A tyrosine on a helix of the target lies at the center of this binding site, with the starting binder's CDR2 and CDR3 loops both resting against it. The target is a DUF3606 domain-containing protein from Burkholderiales, possibly a single domain of it, and the binder is a 125-residue nanobody. Every structure and effect described here comes from computation, not measurement.

Target sequence: MVPSQNRQRSARQERIDISYDYAVCAWARHFNVSEKRVKEAVAAVGDDADRVREHLGRERKSDRPSAN

Starting nanobody: QVQLVESGGGSVQAGGSLRLSCAASGSTSSISAFGWFRQAPGKEREGVAALDRSSGSTYYANSVKGRFTVSLDNAKNTVYLQMNSLKPEDTALYYCAASRSLWPPGNIQEFFDYWGQGTQVTVSA

This is the structural model for those sequences.
């Protein structure tokens, strides 16, 4: 299976709509985080999916099991 | 291959009601979710309501909660959008959408594989 890059048409234009609970659910599953974490990330860095991905990626890179 | 045909659009005064229908045909057993979207002139297309077929769970945009209801007739593979207490802000081209995928890509518009051509809803003051 090819990487998910083949599905990206305009990743820079993707926005997370926290006013639509289906969108929050979809993004939470995509990032493999809770819906609360998605909403907190949007509050911190805005609704641009790339910025949210970067924000959550810092947490993922630190890997929570070891309390880094 | 799945085809989606919307119907039920029209003109109504504010406070009125409309019921949209979306009949799915073709390889419908592969559909895992249905969605309703809308787009007003000069605005981005936005999600309105969705229904997960396996769980029956329904989802709504905050702007329509309590006024719109999505439902599914599995026997007819037809999804409905009951729209009550309509406002001029609800004026838009309404699209039905369907997905075969269990893994959402985050962007729910890319999650949906099949789209109808749309039905116009116009709400006058």
């Amino acid at each position: 299976m090819v990487p998910s890059q083949n599905r990206q048409r305009s990743a820079r234009q993707e926005r997370i709509d926290i006013s639509y609970d289906y969108a929050v659910c979809a993004w939470a599953r995509h990032f493999n985080v809770s819906e609360k974490r998605v909403k907190e990330a949007v509050a911190a860095v805005g609704d641009d999916a790339d910025r949210v991905r970067e924000h959550l990626g810092r947490e993922r890179k630190s890997d929570r099991p070891s309390a880094n | 291959q799945v085809q989606l045909v919307e119907s039920g659009g029209g003109s109504v005064q504010a406070g009125g009601s409309l019921r949209l229908s979306c009949a799915a045909s073709g390889s419908t057993s592969s559909i895992s979710a249905f969605g309703w979207f809308r787009q007003a002139p000069g605005k981005e297309r936005e999600g309105v309501a969705a229904l997960d077929r396996s769980s029956g769970s329904t989802y709504y945009a905050n702007s329509v909660k309590g006024r719109f209801t999505v439902s599914l007739d599995n026997a007819k593979n037809t999804v409905y959008l009951q729209m009550n207490s309509l406002k001029p802000e609800d004026t838009a081209l309404y699209y039905c959408a369907a997905s075969r995928s269990l893994w959402p890509p985050g962007n729910i518009q890319e999650f949906f594989d099949y789209w109808g051509q749309g039905t116009q809803v116009t709400v006058s003051a």

Residues are numbered sequentially along each chain, without an antibody numbering scheme. The central tyrosine is target Tyr22, touched by binder Ala50, Tyr59, Ile108 and Phe112. The nanobody framework holds the preceding stretch, target Ser19 to Asp21, through backbone hydrogen bonds and a salt bridge from binder Lys65 to Asp21. CDR3 runs along the helix past target Ala26, Trp27 and His30. Each candidate makes replacements in the baseline, the best binder so far, and is compared with it.

The first candidate is Gly106Phe, in CDR3, where the glycine backbone hydrogen-bonds to target Trp27. Computed binding hardly moves, so the baseline stays. The phenylalanine keeps that bond and lies against target Glu14, Trp27 and His30, but framework Tyr60 loses its backbone bond to target Asp21, and Ala61 leaves target Tyr20. The gains and losses may cancel.

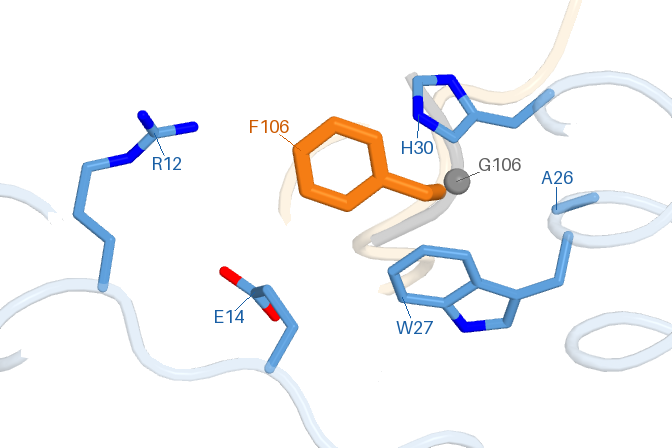
Gly106Phe near target Glu14, Trp27 and His30, with the old side chain gray, the new one orange and target residues blue. Here and below, any dashes link polar atoms that lie close in one sampled model; the text follows the consensus of the predictions, so the two can differ.

Gly106Lys puts a positive charge on the same Trp27-bonded position. It is predicted to be harmless but no help, and is not kept. The lysine forms a salt bridge with target Glu14 and touches Trp27 and His30, while the backbone bond and the same framework contacts disappear. In this pose, the position seems to have room for a large side chain without rewarding one.

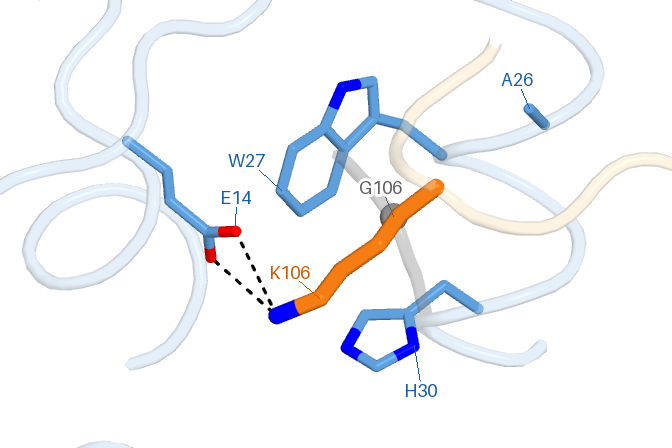
Gly106Lys with target Glu14, Ala26, Trp27 and His30.

Arg53Pro changes a CDR2 residue that has no stable contact with the target. Computed binding goes up, and this becomes the baseline. The proline makes no lasting contact either, so contacts do not explain the gain. It may stiffen the loop, or losing a positive charge may suit an arginine-rich target.

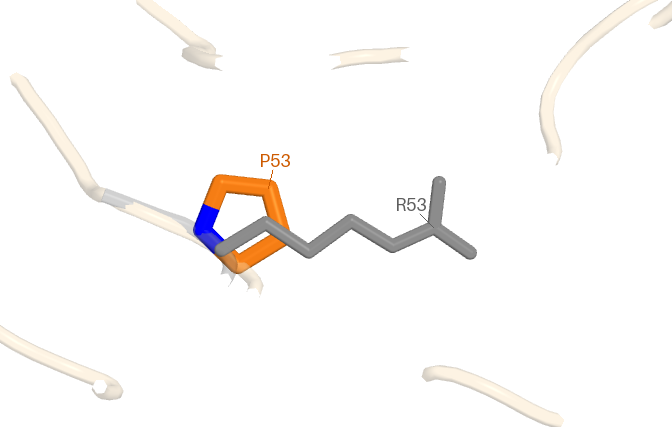
Arg53Pro, with the old binder laid onto the new pose and no target residue close enough to draw.

Next door, Asp52Glu lengthens an acidic side chain that has no consistent hold on the target. The replacement is expected to enhance affinity and is carried forward. Glutamate rests on target Tyr22, hydrogen-bonds to it and forms a salt bridge with target Arg29. Binder Phe111 also comes onto Tyr22, although Tyr60 loses its bond to target Asp21. The charge is unchanged, so the likely benefit is reach: an extra methylene brings the carboxylate to its partners.

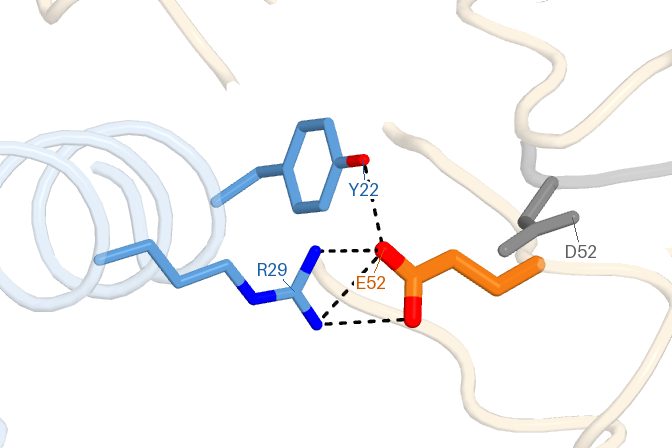
Asp52Glu with target Tyr22 and Arg29.

Phe111Trp enlarges the CDR3 ring that now touches target Tyr22. The calculation has no real preference, and phenylalanine stays. Tryptophan sits against target Ala26 instead, and binder Gly106 loses its bond to target Trp27. The extra bulk appears only to trade one contact for another.

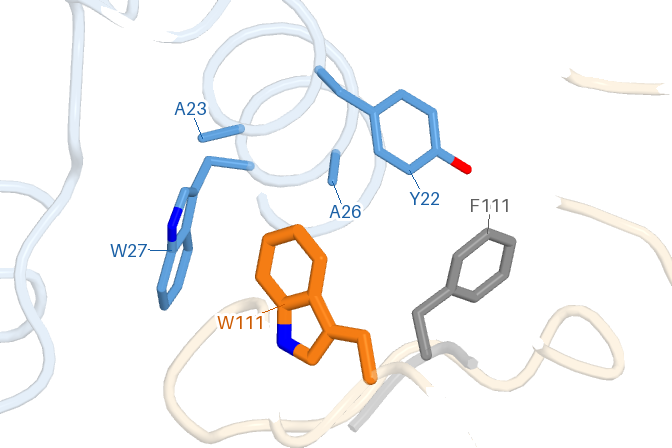
Phe111Trp with target Tyr22, Ala23, Ala26 and Trp27.

Glu110Gly removes a CDR3 side chain that leans on target Gln5 and sits near the like charge of target Glu14. Computed binding is about the same, and the baseline holds. Glycine has no persistent target contact. Any relief from repulsion may be offset by lost packing, or the position may simply matter little.

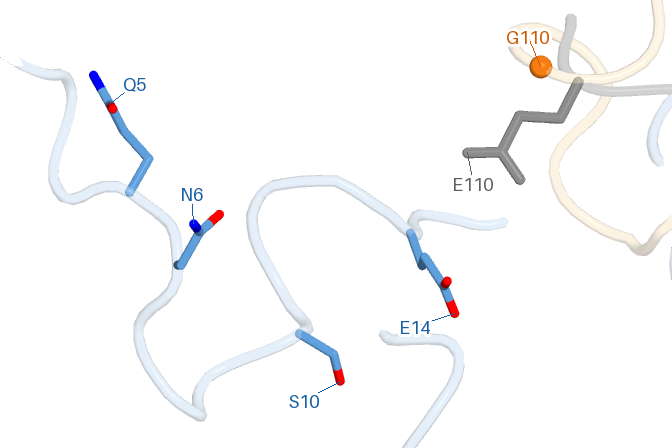
Glu110Gly with target Gln5, Asn6, Ser10 and Glu14.

Phe112Arg exchanges a CDR3 ring lying against target Tyr22 for a long, charged side chain. It is predicted to be very harmful and is dropped. Arginine finds no stable partner and the pose shifts: binder Ile108 comes off target Tyr20 and Tyr22, and Gly106 loses its bond to target Trp27. The phenylalanine probably supports the neighboring hydrophobic packing as well as its own.

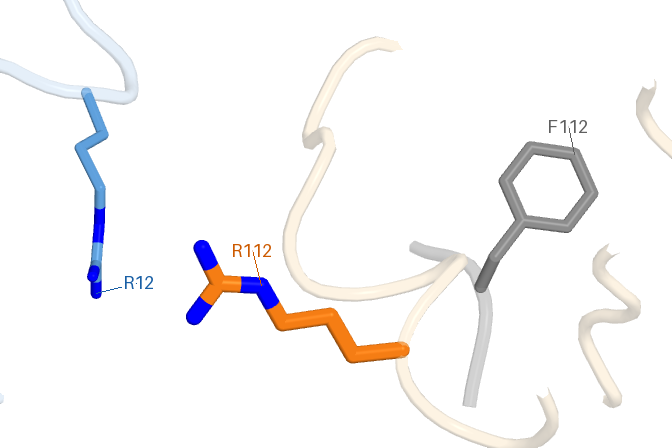
Phe112Arg near target Arg12, with the old binder laid onto the new pose.

Phe112His keeps a ring at that Tyr22 contact, but a smaller, more polar one. Computed binding falls sharply, so phenylalanine remains. Histidine also fails to settle on the target, the pose moves, and the bond from binder Gly106 to target Trp27 is lost. With the arginine result, this suggests that a flat side chain is not enough and the position needs a nonpolar surface.

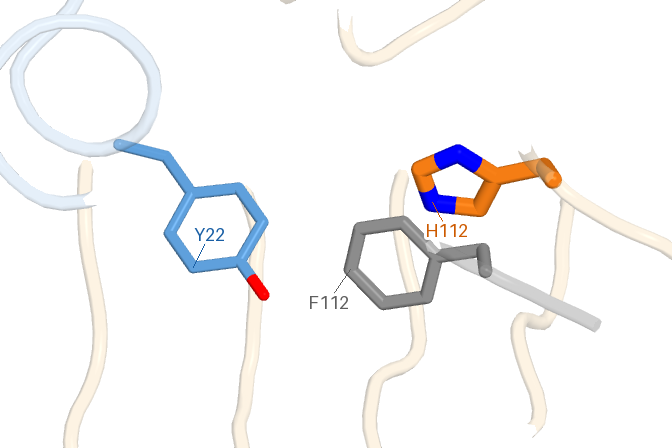
Phe112His with target Tyr22.

The next candidate pairs Pro105Tyr with Phe111Leu in CDR3. The proline backbone hydrogen-bonds to target His30, and the phenylalanine touches target Tyr22. The calculation favors the pair, which enters the baseline. Leucine keeps the Tyr22 contact, Tyr105 only grazes target Ala26 and His30, and binder Pro104 takes over the backbone bond to His30. The loop may sit more comfortably, but neither replacement can be credited alone.

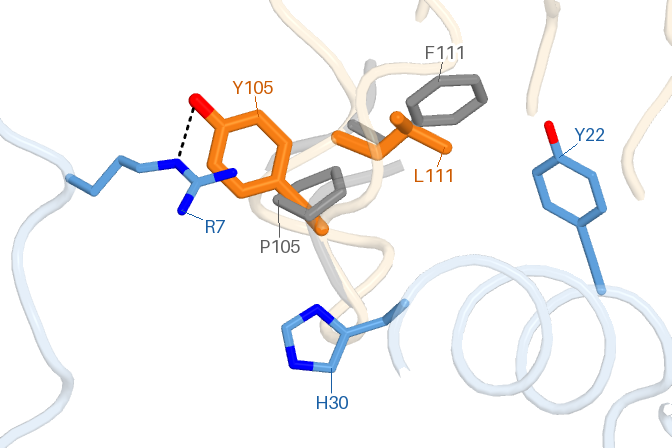
Pro105Tyr and Phe111Leu with target Arg7, Tyr22 and His30.

Ile108Val trims a methyl group from the CDR3 residue nestled against target Tyr20, Tyr22 and Ala23. Affinity is expected to stay much as it is, and isoleucine is retained. Valine touches the same residues, so a slightly smaller branched hydrocarbon apparently covers this patch adequately.

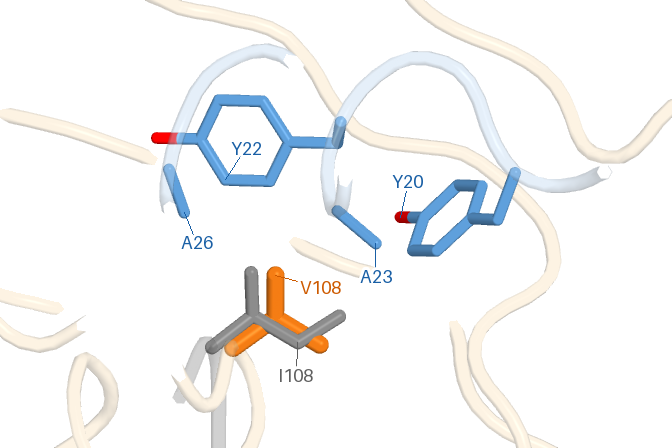
Ile108Val with target Tyr20, Tyr22, Ala23 and Ala26.

Gly106Val and Ile108Thr together alter the residue bonded to target Trp27 and the one covering target Tyr20, Tyr22 and Ala23. The calculation strongly disfavors them, and both are discarded. No reliable pose emerges from which to read contacts. Threonine resembles the tolerated valine in shape but brings a hydroxyl to a hydrophobic patch, while a branched residue at 106 could strain the backbone. Either might be responsible.

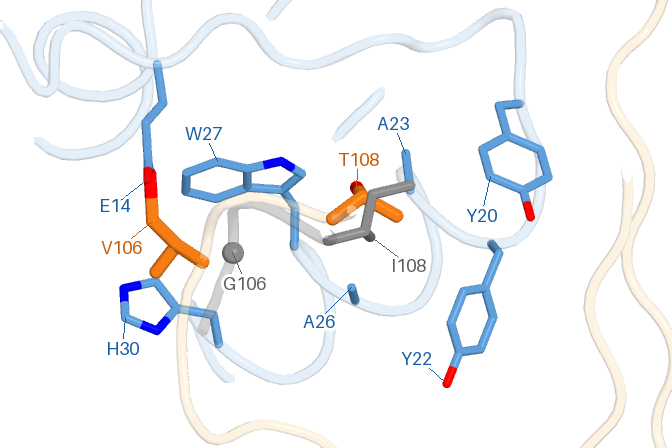
Ile108Thr and Gly106Val with target Glu14, Tyr20, Tyr22, Ala23, Trp27 and His30.

Ser32Tyr, at a CDR1 position with no regular target contact, comes with Tyr105Pro, which restores proline where tyrosine brushes target Ala26 and His30. The combination is predicted to be helpful and becomes the baseline. Tyr32 hydrogen-bonds to target Arg29, while Pro105 rests on target Trp27 and His30 and bonds through its backbone to target Arg9.

The pose shifts too. Binder Ala33 and Leu102 reach target Tyr22, and binder Tyr59 bonds to Arg29. In exchange, binder Ala61 leaves target Tyr20, and Pro104 and Gly106 give up their bonds to His30 and Trp27. Closer enclosure of Tyr22 and Arg29 plausibly explains the gain, though the two replacements cannot be separated.

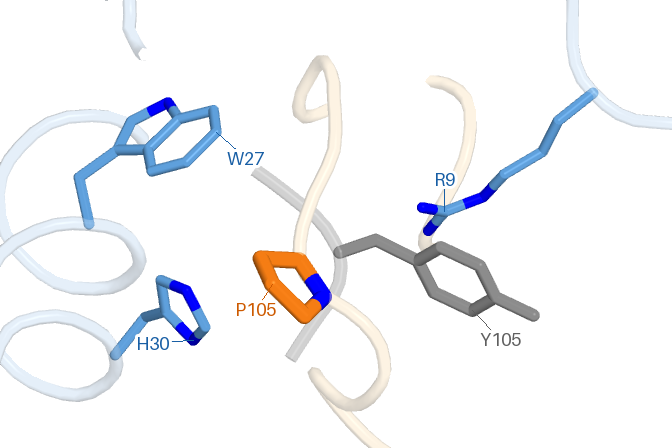
Tyr105Pro with target Arg9, Trp27 and His30, the old binder laid onto the new pose.

Glu52Asn and Leu111Ile change the glutamate engaging target Tyr22 and Arg29, and a leucine that now only skims target Arg9 and Ala26. Computed binding goes down steeply, leaving the baseline in place. The binder has no dependable pose. Asparagine lacks both the reach and the charge of glutamate, making it the likelier cause, but isoleucine's branching may also disturb CDR3.

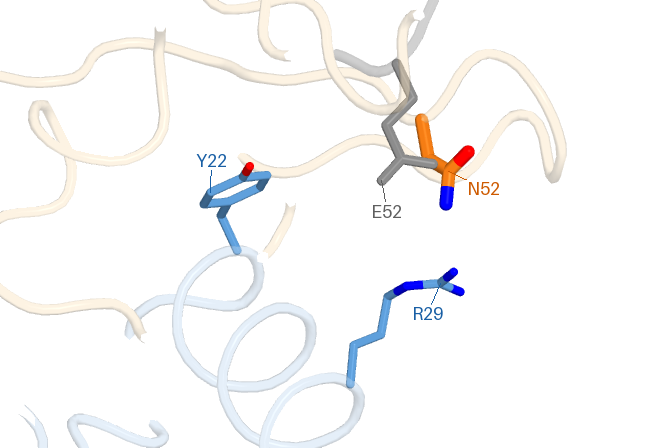
Glu52Asn with target Tyr22 and Arg29.

Gly106Phe returns on the current baseline, where the glycine lightly touches target Glu14 and Trp27. This time it is expected to reduce affinity, and it is set aside. The ring makes only glancing contact with target Arg12, Glu14 and Trp27. Binder Pro105 comes off Trp27, and binder Asn107 loses a hydrogen bond to the backbone of target Arg15. Bulk that was tolerated earlier seems to displace its neighbors in the shifted pose.

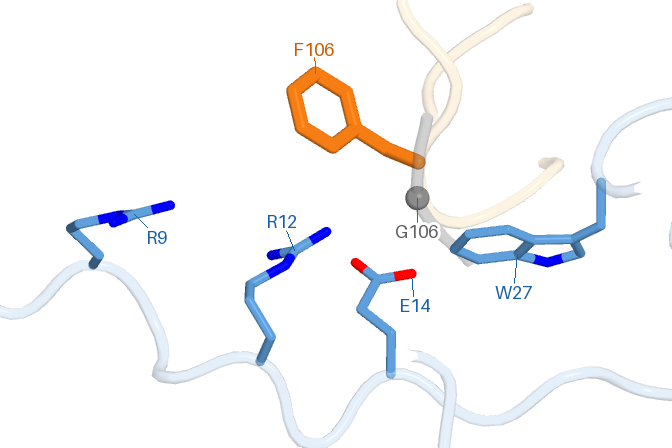
Gly106Phe with target Arg9, Arg12, Glu14 and Trp27.

Glu52Leu with Tyr59Leu makes two CDR2 positions aliphatic. The glutamate binds target Tyr22 and Arg29, while the tyrosine lies along target Asp21, Tyr22 and Cys25 and also bonds to Arg29. The pair is predicted to be severely harmful and is not adopted. No trustworthy pose is found. Leucine can supply neither a salt bridge nor a side-chain hydrogen bond, so Arg29 is probably left short of partners, though each replacement's share is unknown.

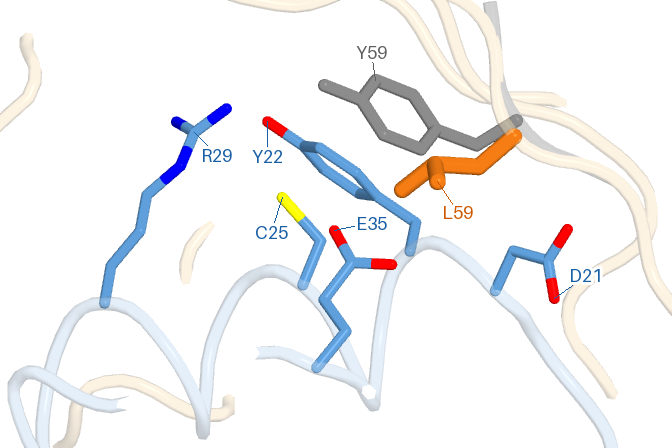
Tyr59Leu with target Asp21, Tyr22, Cys25, Arg29 and Glu35, the variant laid onto the earlier design's pose.

Pro104Tyr and Gly106Lys replace a proline whose backbone bonds to target Arg9 and the glycine that skims target Glu14 and Trp27. The calculation disfavors this candidate, so the baseline is unchanged. Tyrosine settles against target Arg29 and His30, and lysine against Glu14. However, binder Tyr59 loses its bond to Arg29, and binder Leu102 leaves target Tyr22 and Ala26. The new contacts seem to come at the expense of more useful central ones.

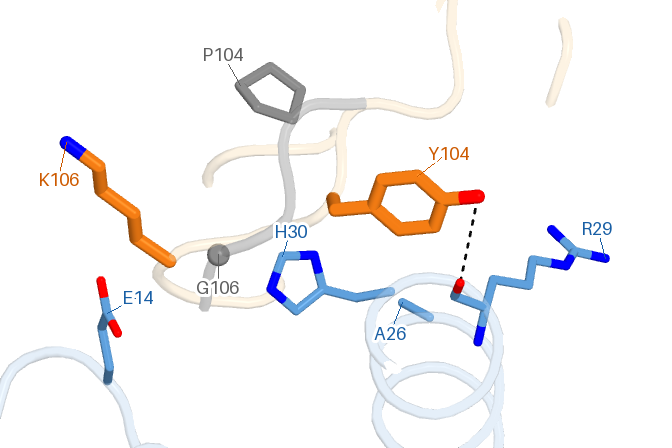
Pro104Tyr and Gly106Lys with target Glu14, Ala26, Arg29 and His30, the old binder laid onto the new pose.

Asn107Phe and Ile108Thr alter the asparagine bonded to the backbone of target Arg15 and the isoleucine on target Tyr20, Tyr22 and Ala23. Affinity is expected to fall greatly, and neither is kept. The pose is too uncertain to interpret. Phenylalanine cannot reproduce the asparagine's hydrogen bond, and threonine again puts a polar group on the hydrophobic patch. Both candidates with Thr108 fare badly, which casts suspicion on it without isolating it.

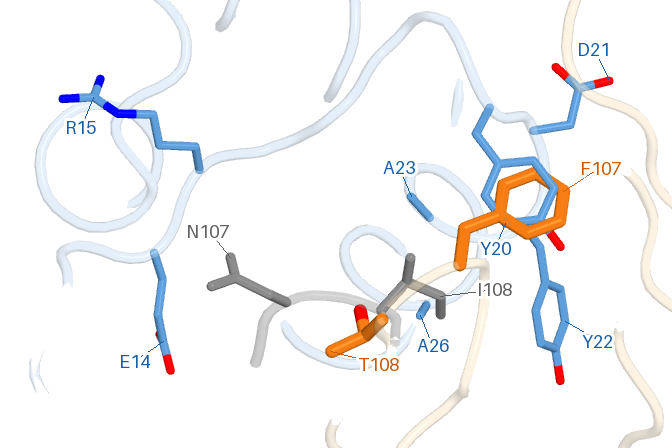
Ile108Thr and Asn107Phe with target Glu14, Arg15, Tyr20, Tyr22 and Ala23, the variant laid onto the earlier design's pose.

Pro104Val with Gly106Leu puts branched hydrocarbons in place of the proline bonded to target Arg9 and the glycine beside target Glu14 and Trp27. Computed binding drops a long way, and the baseline stands. Valine only brushes target His30, and leucine only Glu14 and Trp27. Binder Leu102 gains contact with target Arg29, but the bonds from binder Tyr59 to Arg29 and Asn107 to target Arg15 are lost. Proline and glycine may give this turn a shape that the new pair cannot hold.

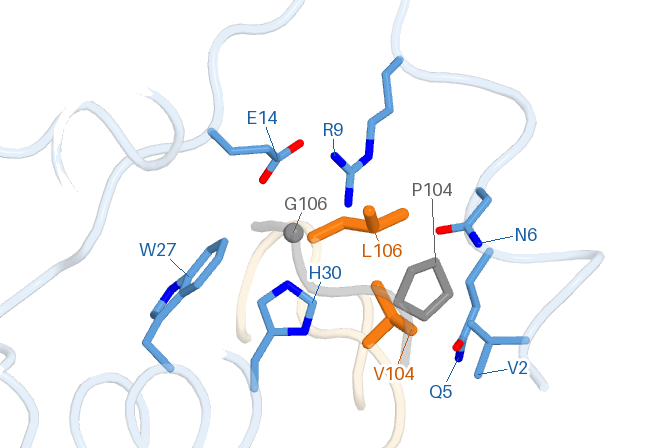
Pro104Val and Gly106Leu with target Arg9, Glu14, Trp27 and His30.

The best design overall carries Ser32Tyr, Asp52Glu, Arg53Pro and Phe111Leu, with position 105 back at its original proline. Its predicted binding is far better than that of the starting nanobody, and its interface is modelled with confidence.

Final nanobody: QVQLVESGGGSVQAGGSLRLSCAASGSTSSIYAFGWFRQAPGKEREGVAALEPSSGSTYYANSVKGRFTVSLDNAKNTVYLQMNSLKPEDTALYYCAASRSLWPPGNIQELFDYWGQGTQVTVSA

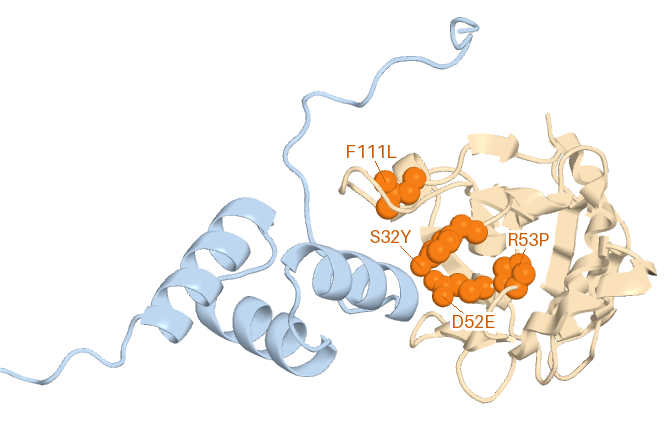
The whole final complex, with the target pale blue, the binder pale orange and side chains that differ from the start as orange spheres.

The predictions favor a binder that surrounds target Tyr22 with mostly nonpolar surface, supplied here by Ala33, Ala50, Tyr59, Leu102, Ile108 and Phe112. Position 112 does best with phenylalanine among the residues tried, and 108 accepts isoleucine or valine. Target Arg29 calls for polar partners with enough reach: glutamate at binder position 52, joined by tyrosine hydroxyls at 32 and 59. Proline at 53 is favored without touching the target, and leucine serves at 111.

At the edges, the favored design keeps the framework's backbone bonds to target Ser19 through Asp21 and the salt bridge from binder Lys65. It also keeps the CDR3 turn of Pro104, Pro105, Gly106 and Asn107, which meets target Arg9, Arg15, Trp27 and His30. The calculations argue against arginine or histidine at 112 and against bulk at 106 in the final pose. On the less direct evidence of paired replacements, they also discourage threonine at 108, giving up proline at 104, and stripping Arg29 of its acidic and hydrogen-bonding partners.